The starting design was an antibody Fv, modeled against an anti-anti-sigma regulatory factor from Micromonosporaceae, or possibly a single domain of that protein.

Target sequence: MPQTSDRQPSLVDIERGDDGTLVVVPHGTVGAEHAGPLRRILVQAFRRERPSLVILDLADVAAVDPINLGTLIAAGEIAADQRVPIYYDNPPPILAGQLAAAGIPHQHVRTTDS

Starting design: VH: EVQLVESGGGLVQPGGSLRLSCAASGFTFKYMEIHWVRQAPGKGLEWVGWISPRSGRTDYADSVKGRFTISADTSKNTAYLQMNSLRAEDTAVYYCARESLYFDYWGQGTLVTVSS VL: DIQMTQSPSSLSASVGDRVTITCRASQDINDNLAWYQQKPGKAPKLLIYSADTLQSGVPSRFSGSGSGTDFTLTISSLQPEDFATYYCQQGYKYPWTFGQGTKVEIK

Here is the predicted structure of the unmutated complex.
Amino acid sequence: MPQTSDRQPSLVDIERGDDGTLVVVPHGTVGAEHAGPLRRILVQAFRRERPSLVILDLADVAAVDPINLGTLIAAGEIAADQRVPIYYDNPPPILAGQLAAAGIPHQHVRTTDS
Amino acid sequence: EVQLVESGGGLVQPGGSLRLSCAASGFTFKYMEIHWVRQAPGKGLEWVGWISPRSGRTDYADSVKGRFTISADTSKNTAYLQMNSLRAEDTAVYYCARESLYFDYWGQGTLVTVSS
Amino acid sequence: DIQMTQSPSSLSASVGDRVTITCRASQDINDNLAWYQQKPGKAPKLLIYSADTLQSGVPSRFSGSGSGTDFTLTISSLQPEDFATYYCQQGYKYPWTFGQGTKVEIK
């Protein structure tokens, strides 16, 4: 028998709640291979799904390149324009600083650390 | 349909203990921070504290620190408020509320009366 | 702690009136302010968040404005179902704090 199918780790996972919550979970060092999937998920959400809440779960993110950082920041701007609440959960310290410098309100950033 | 249902309120003597429950449904519980807010009879709203069900992280108002403990069981979609060393000024309706930037859904509340 | 002060504490108005309630924060909270409506025996209901954003399902006669320390809730044409107590709440930093409430009564 040929080797059984192996699942490669997902670059970006999604969870959808019955209440219209969308959770987007990018993994690892978020670079060129993430850019298409991440942007597609977020564009689809804001244009078609119209979620009641977006959670960007960044707990498994090691680093984010400039293109994907731009996508995360743009998600916040689009969410504000569409009056959709958005959270940036558990960004690593460097990413948290980048989000703050870009004007992401501290209320939209949630951390497990005090 | 998002629902939060509090239970466990009742009459308790000063110095006593009581545990409140907040049963949640209609949303992905582990991702939503759950807050407790109380309202003494005829008074305004007072924030008590919160929990992240996913991480277990909590924070409390100074008025309840050291006496109240918030916990969550994600397998039961339920948050808890353990109240110890109760005082007359803890008499209130206790609400749980979920956070979506602010409190978008609230339970119906459960009354706690601390009286001799 | 950030103190939230509402004005007036109560008011009486007629159906169709424009009602304005103010809320002042003891320090700059940017736009981190919510407004809630509470009817007797009921839980609070979110009306406005982020100072001026109307919650889904809330009638358009409600509006919010302000930033920094001074905020306003306006009901453009008061309806019979708007009898309630209204609370502002800051979400800028813990502990989250509420104004003392404004009771709106119909004449």

Every structure and binding effect described here was computed, and none was tested at the bench. Numbering is sequential along each chain. Binder residues are labeled VH or VL, and residues without a chain label belong to the target.

The heavy chain lay across the target's strands and neighboring loops. In CDR-H1, VH Y31 hydrogen-bonded to E15 and rested on V23 and I55, while VH M32 met L53. From CDR-H2, VH R54 paired with D57 and D89, and VH R57 held the backbone of T111 through D113. In CDR-H3, VH R98 formed a salt bridge with D19, VH E99 hydrogen-bonded to Y87, and VH L101 lay against P85, Y87 and H108. The light chain reached R83 through VL Y49 and VL T53, and H106 through VL Y92.

Each mutant was compared with its parent, the best design up to that point.

## VH R98I

Introduced into the binder, VH R98I gave a predicted affinity that was severely compromised. The arginine, at the base of CDR-H3, had formed a salt bridge with D19 in a target loop. Isoleucine is short, branched and uncharged, and cannot offer a carboxylate that partnership. The mutant could not be placed reliably on the target, so the lost bridge was a likely explanation but not a demonstrated one.

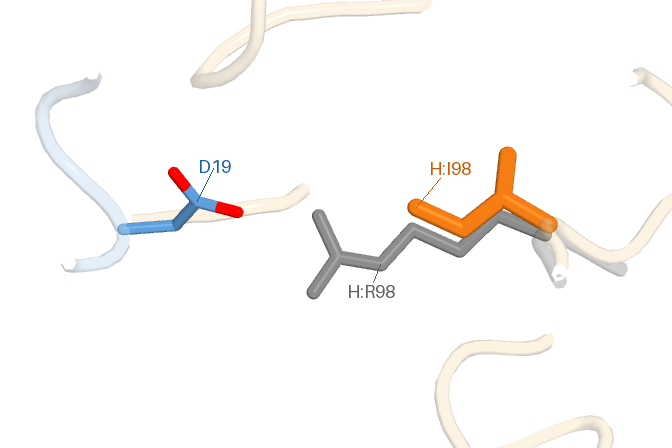
VH R98I near target D19, overlaid on the parent's pose, with the old side chain gray, the new one orange and the target's residues blue. Throughout, dashed lines are the polar contacts of just the one model drawn; a bond that most other predictions lack is treated as absent in the text.

## VH P53G

VH P53G, within CDR-H2, strongly disfavored binding in the prediction. Neither residue made a lasting contact with the target. Nearby, however, VH R54 lost its salt bridge to D89 and moved away from R110, while VH E33 paired with R110, VH M32 reached T21 and VH R57 reached S114. These shifts did not clearly account for so large a loss. Proline restrains a backbone and glycine frees it, so the loop may have lost a useful shape.

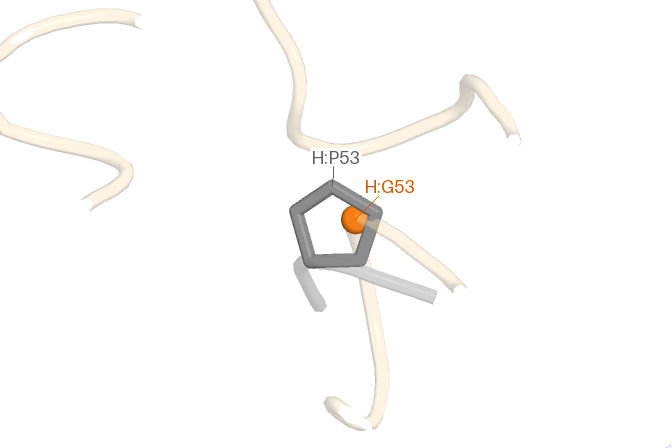
VH P53G, with no target residue near enough to be drawn.

## VH E33L/E99P

With VH E33L/E99P in place, modeled binding fell sharply. VH E33 in CDR-H1 had only grazed R110, and VH E99 in CDR-H3 had hydrogen-bonded to Y87. Neither replacement has a side chain that can hydrogen-bond, and proline might also have bent its loop. No dependable pose emerged, and the two effects could not be separated.

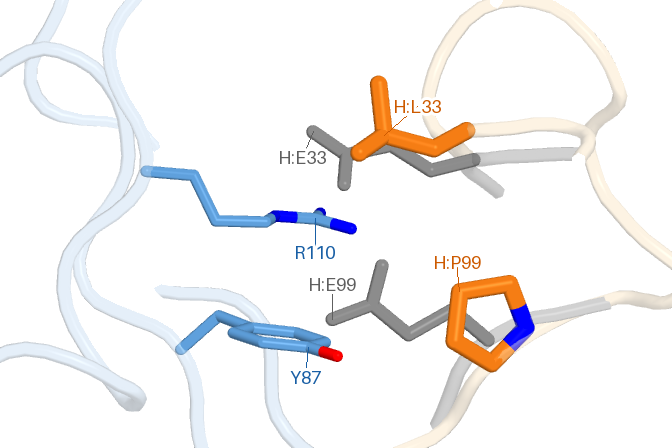
VH E33L/E99P overlaid on the parent's pose, with target Y87 and R110.

## VH R98H with VL G91I

Together, VH R98H and VL G91I gave a computed affinity far below the parent's. Histidine is shorter than arginine and mostly neutral, making it a poor substitute in the salt bridge to D19. In CDR-L3, isoleucine added bulk where glycine had just brushed Q107. The mutant's placement was uncertain, and either mutation could have been responsible.

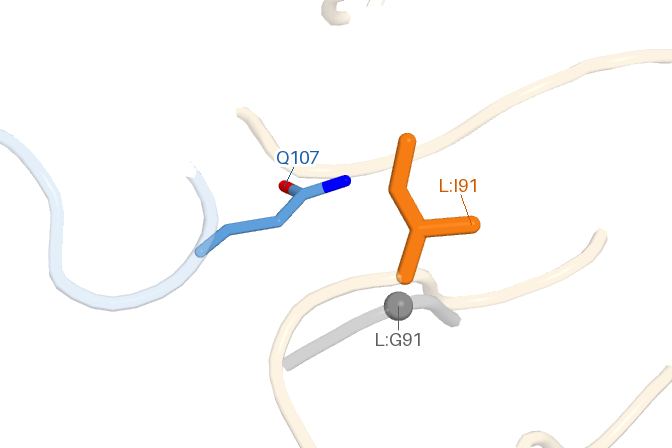
VL G91I overlaid on the parent's pose, beside target Q107.

## VH M32F/S100P

VH M32F/S100P was predicted to weigh heavily against binding. The flexible methionine had rested on L53, and the CDR-H3 serine had lightly touched S52, L53, P85 and Y87. A rigid aromatic ring and a backbone-constraining proline might each have fitted poorly here, but without a trustworthy pose the cause stayed open.

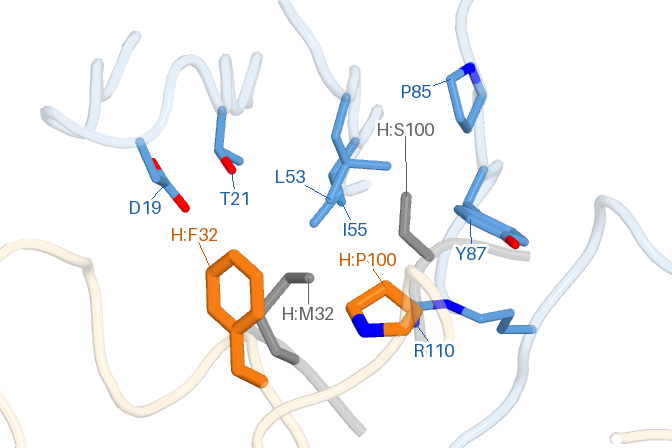
VH M32F/S100P, with target residues including L53, I55, P85 and Y87.

## VH Y31F

With VH Y31F in place, expected binding dropped steeply. The tyrosine had hydrogen-bonded to E15, packed against V23 and I55, and used its backbone to bond with R110. Phenylalanine keeps the ring but lacks the hydroxyl that suited E15. Because the model found no convincing pose, it could not show whether that small difference explained such a large drop.

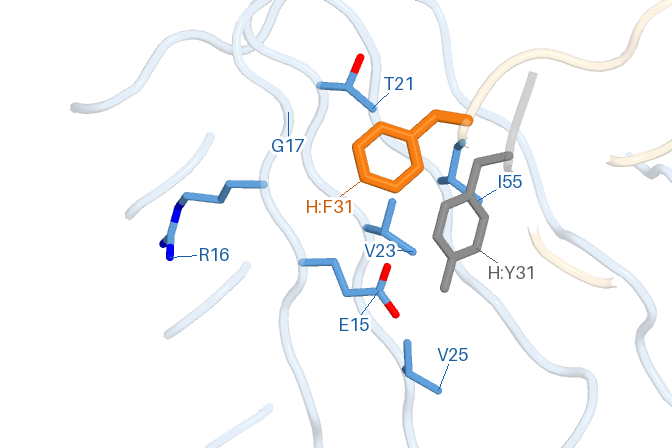
VH Y31F, with target residues including E15, V23 and I55.

## VH S100A

Introduced into CDR-H3, VH S100A gave a predicted affinity that was improved. Where serine had only skimmed the target, alanine packed against the strand residue L53. A methyl group probably suited this largely nonpolar patch better than a hydroxyl with no evident partner, and it avoided the backbone constraint of proline. This mutant became the parent.

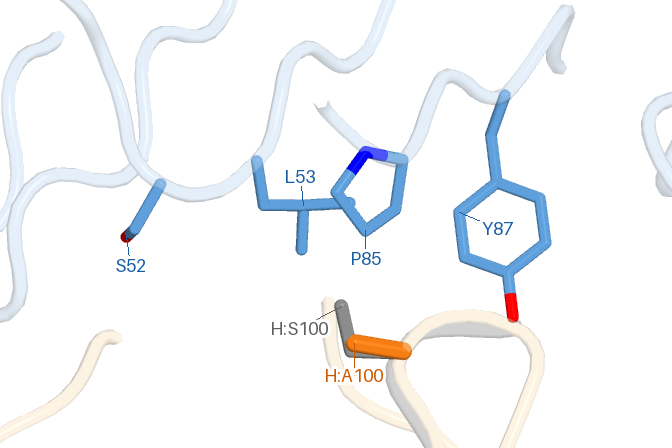
VH S100A, with target S52, L53, P85 and Y87.

## VH T28L

VH T28L, within CDR-H1, strongly favored binding in the model. Threonine had scarcely reached G17, whereas leucine packed against it. Glycine leaves a strand's surface exposed, and the longer nonpolar side chain plausibly covered that space. The gain came even though VH Y31 lost a hydrogen bond it had made to D57 in the parent. VH T28L was carried forward alongside VH S100A.

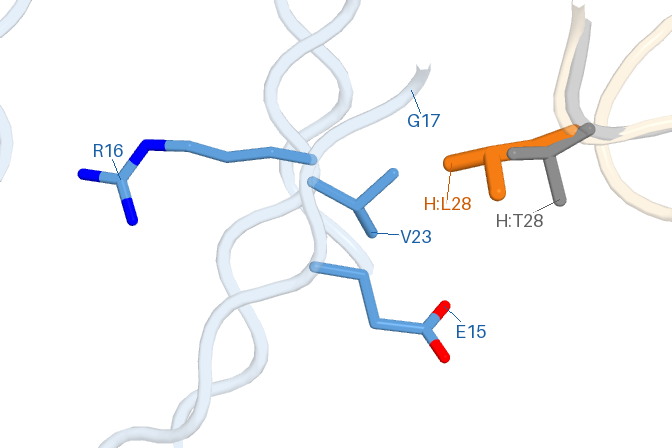
VH T28L, with target E15, R16, G17 and V23.

## VH R98Q

With VH R98Q in place, predicted binding fell far below the parent's, and the complex had no reliable pose. Glutamine can donate hydrogen bonds, but it lacks the charge and reach with which arginine had engaged D19. Taken with the isoleucine mutant, this suggested that the site needed the salt bridge itself, and that polarity alone was insufficient.

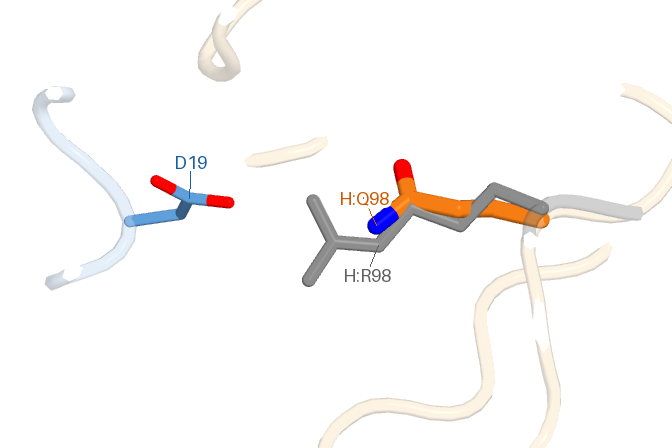
VH R98Q, with target D19.

## VH Y31R

Introduced into the binder, VH Y31R gave a modeled affinity that was essentially conserved. Arginine replaced the hydrogen bond to E15 with salt bridges to E15 and D57, while keeping the packing on V23 and I55 and the backbone bond to R110. VH G26 also gained a backbone hydrogen bond with D19, but VH R54 lost its bridge to D89 and left the vicinity of R110. The gains and losses may have canceled, and the parent was retained.

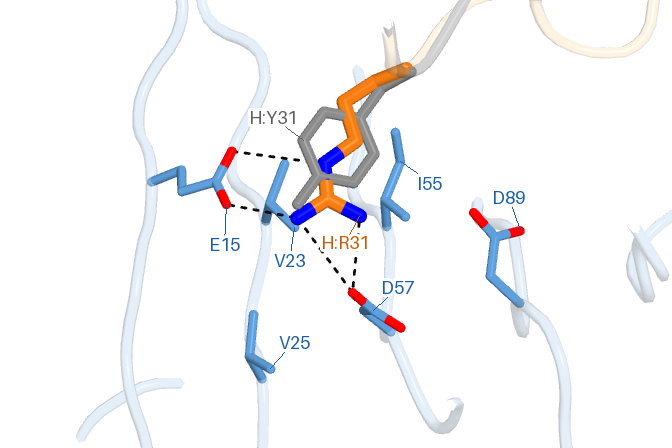
VH Y31R, with target residues including E15, V23, I55 and D57.

## VH Y31F with VL Y49F

The pairing of VH Y31F and VL Y49F had a roughly neutral influence on computed binding. VH F31 gave up the hydrogen bond to E15 but packed against E15, V23 and I55, and kept its backbone bond to R110. In the framework, VL F49 lost the tyrosine's hydrogen bond to the R83 backbone and made only glancing contact.

VH Y31F alone had been far more damaging in the earlier parent. VH T28L and VH S100A may have cushioned the loss, although VL Y49F also differed between the two cases. Evidently the hydroxyl was not always required. Neither mutation was kept.

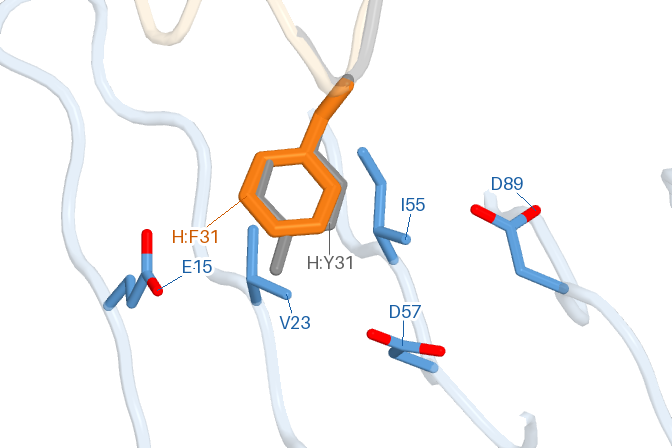
VH Y31F, with target residues including E15, V23 and I55.

## VH G26S/S55V

With VH G26S/S55V in place, expected binding fell. In CDR-H1, glycine had lightly touched D18 and D19, and serine formed a backbone hydrogen bond with D19. In CDR-H2, valine packed on T112, as the original serine had. These contacts did not explain the decline. Either larger residue might have strained its loop, and the parent stayed unchanged.

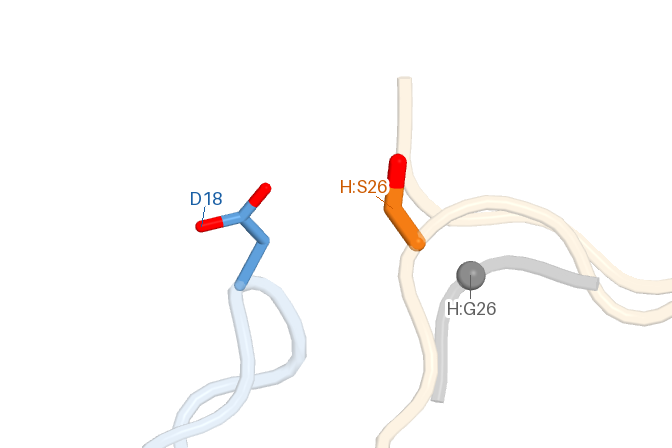
VH G26S, with target D18.

## VL N32I

Introduced into CDR-L1, VL N32I left the predicted affinity about where it was. Asparagine had hydrogen-bonded to Q107 in a target helix, and isoleucine packed against the same residue instead. Glutamine offers both a polar tip and a nonpolar stem, which may be why either partner served. The asparagine was retained.

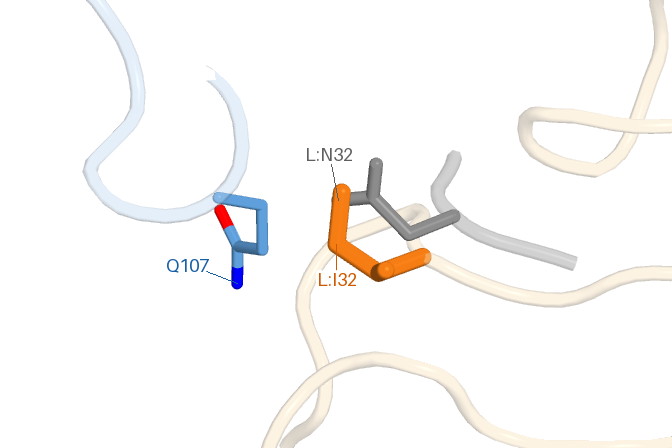
VL N32I, with target Q107.

## VH S55G with VL Y49R

Together, VH S55G and VL Y49R favored binding in the prediction. VL R49 preserved the hydrogen bond to the R83 backbone and added packing on P85. Glycine at VH 55 gave up serine's packing on T112, but VH S52 now packed there and VH R57 gained a backbone hydrogen bond with T112. Removing a side chain may have let CDR-H2 settle closer, while arginine supplied both a donor and a long stem. Neither mutation was tested alone, and both passed into the new parent.

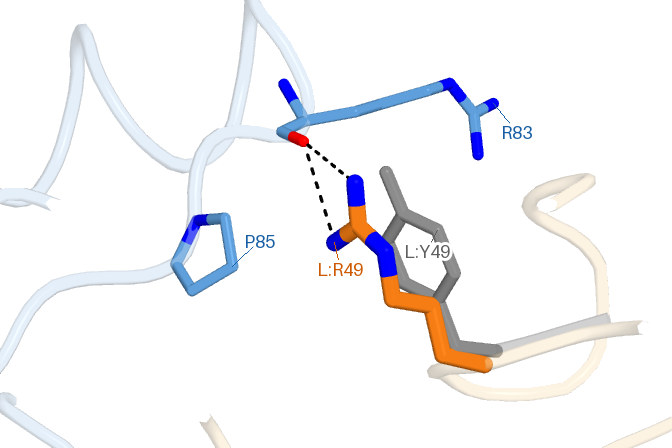
VL Y49R, with target R83 and P85.

## VH Y31E

With VH Y31E in place, modeled binding fell sharply. In this parent, the tyrosine had hydrogen-bonded to both E15 and D57. Glutamate kept the packing on V23 and I55 and the backbone bond to R110, but lost those side-chain bonds and put a negative charge near E15 and D89. VH K30 gained a salt bridge to E15, while VH R54 lost its bridge to D89 and VH R57 lost a hydrogen bond to T111. Repulsion was the likely cause, since neutral and positive residues had each been tolerated here in at least one background.

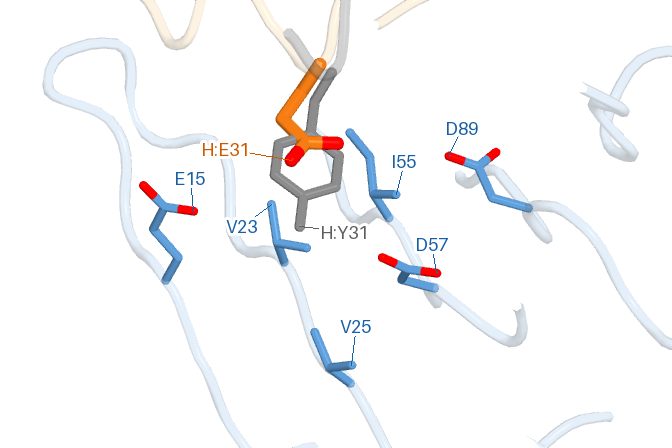
VH Y31E, with target residues including E15, D57 and D89.

## The resulting design and what the target favored

The best design carried VH T28L/S55G/S100A and VL Y49R. Its predicted binding was far better than that of the starting design, and its interface was modeled with confidence.

Final design: VH: EVQLVESGGGLVQPGGSLRLSCAASGFLFKYMEIHWVRQAPGKGLEWVGWISPRGGRTDYADSVKGRFTISADTSKNTAYLQMNSLRAEDTAVYYCAREALYFDYWGQGTLVTVSS VL: DIQMTQSPSSLSASVGDRVTITCRASQDINDNLAWYQQKPGKAPKLLIRSADTLQSGVPSRFSGSGSGTDFTLTISSLQPEDFATYYCQQGYKYPWTFGQGTKVEIK

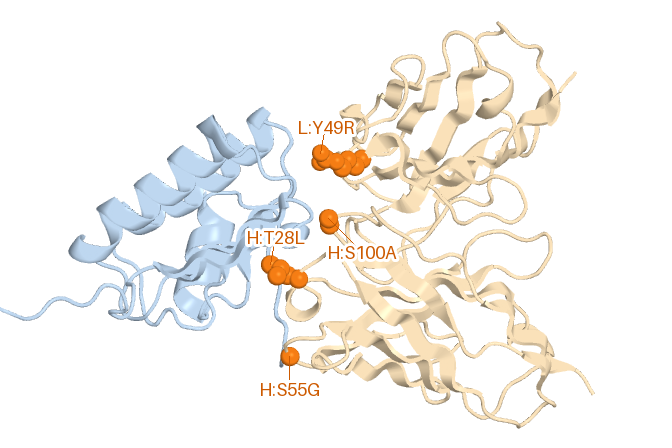
The whole final complex, with the target pale blue, the binder pale orange and the side chains that differ from the start shown as orange spheres.

The predictions favored a binder that brought positive charge to the target's acidic residues and nonpolar groups to its strands. Arginine at VH 98, facing D19, was the clearest preference. VH 31 suited a large side chain that could lie on V23 and I55 and preferably bond to E15 and D57, as tyrosine and arginine did. Leucine at VH 28, over G17, brought the largest gain, and a small nonpolar residue was preferred at VH 100, although its packing on L53 was not evident in the final model.

Around these positions, VH R54 paired with D57 and D89, VH R57 held T111 through D113, and VH E99 and VH L101 engaged Y87. Glycine at VH 55 and arginine at VL 49 were favored as a pair, and VL 32 accepted either a polar or a nonpolar partner for Q107. The predictions argued against losing the charge at VH 98, placing an acid at VH 31, or exchanging VH P53 for glycine. They also counseled caution with new prolines in CDR-H3, though these were tried only alongside other mutations.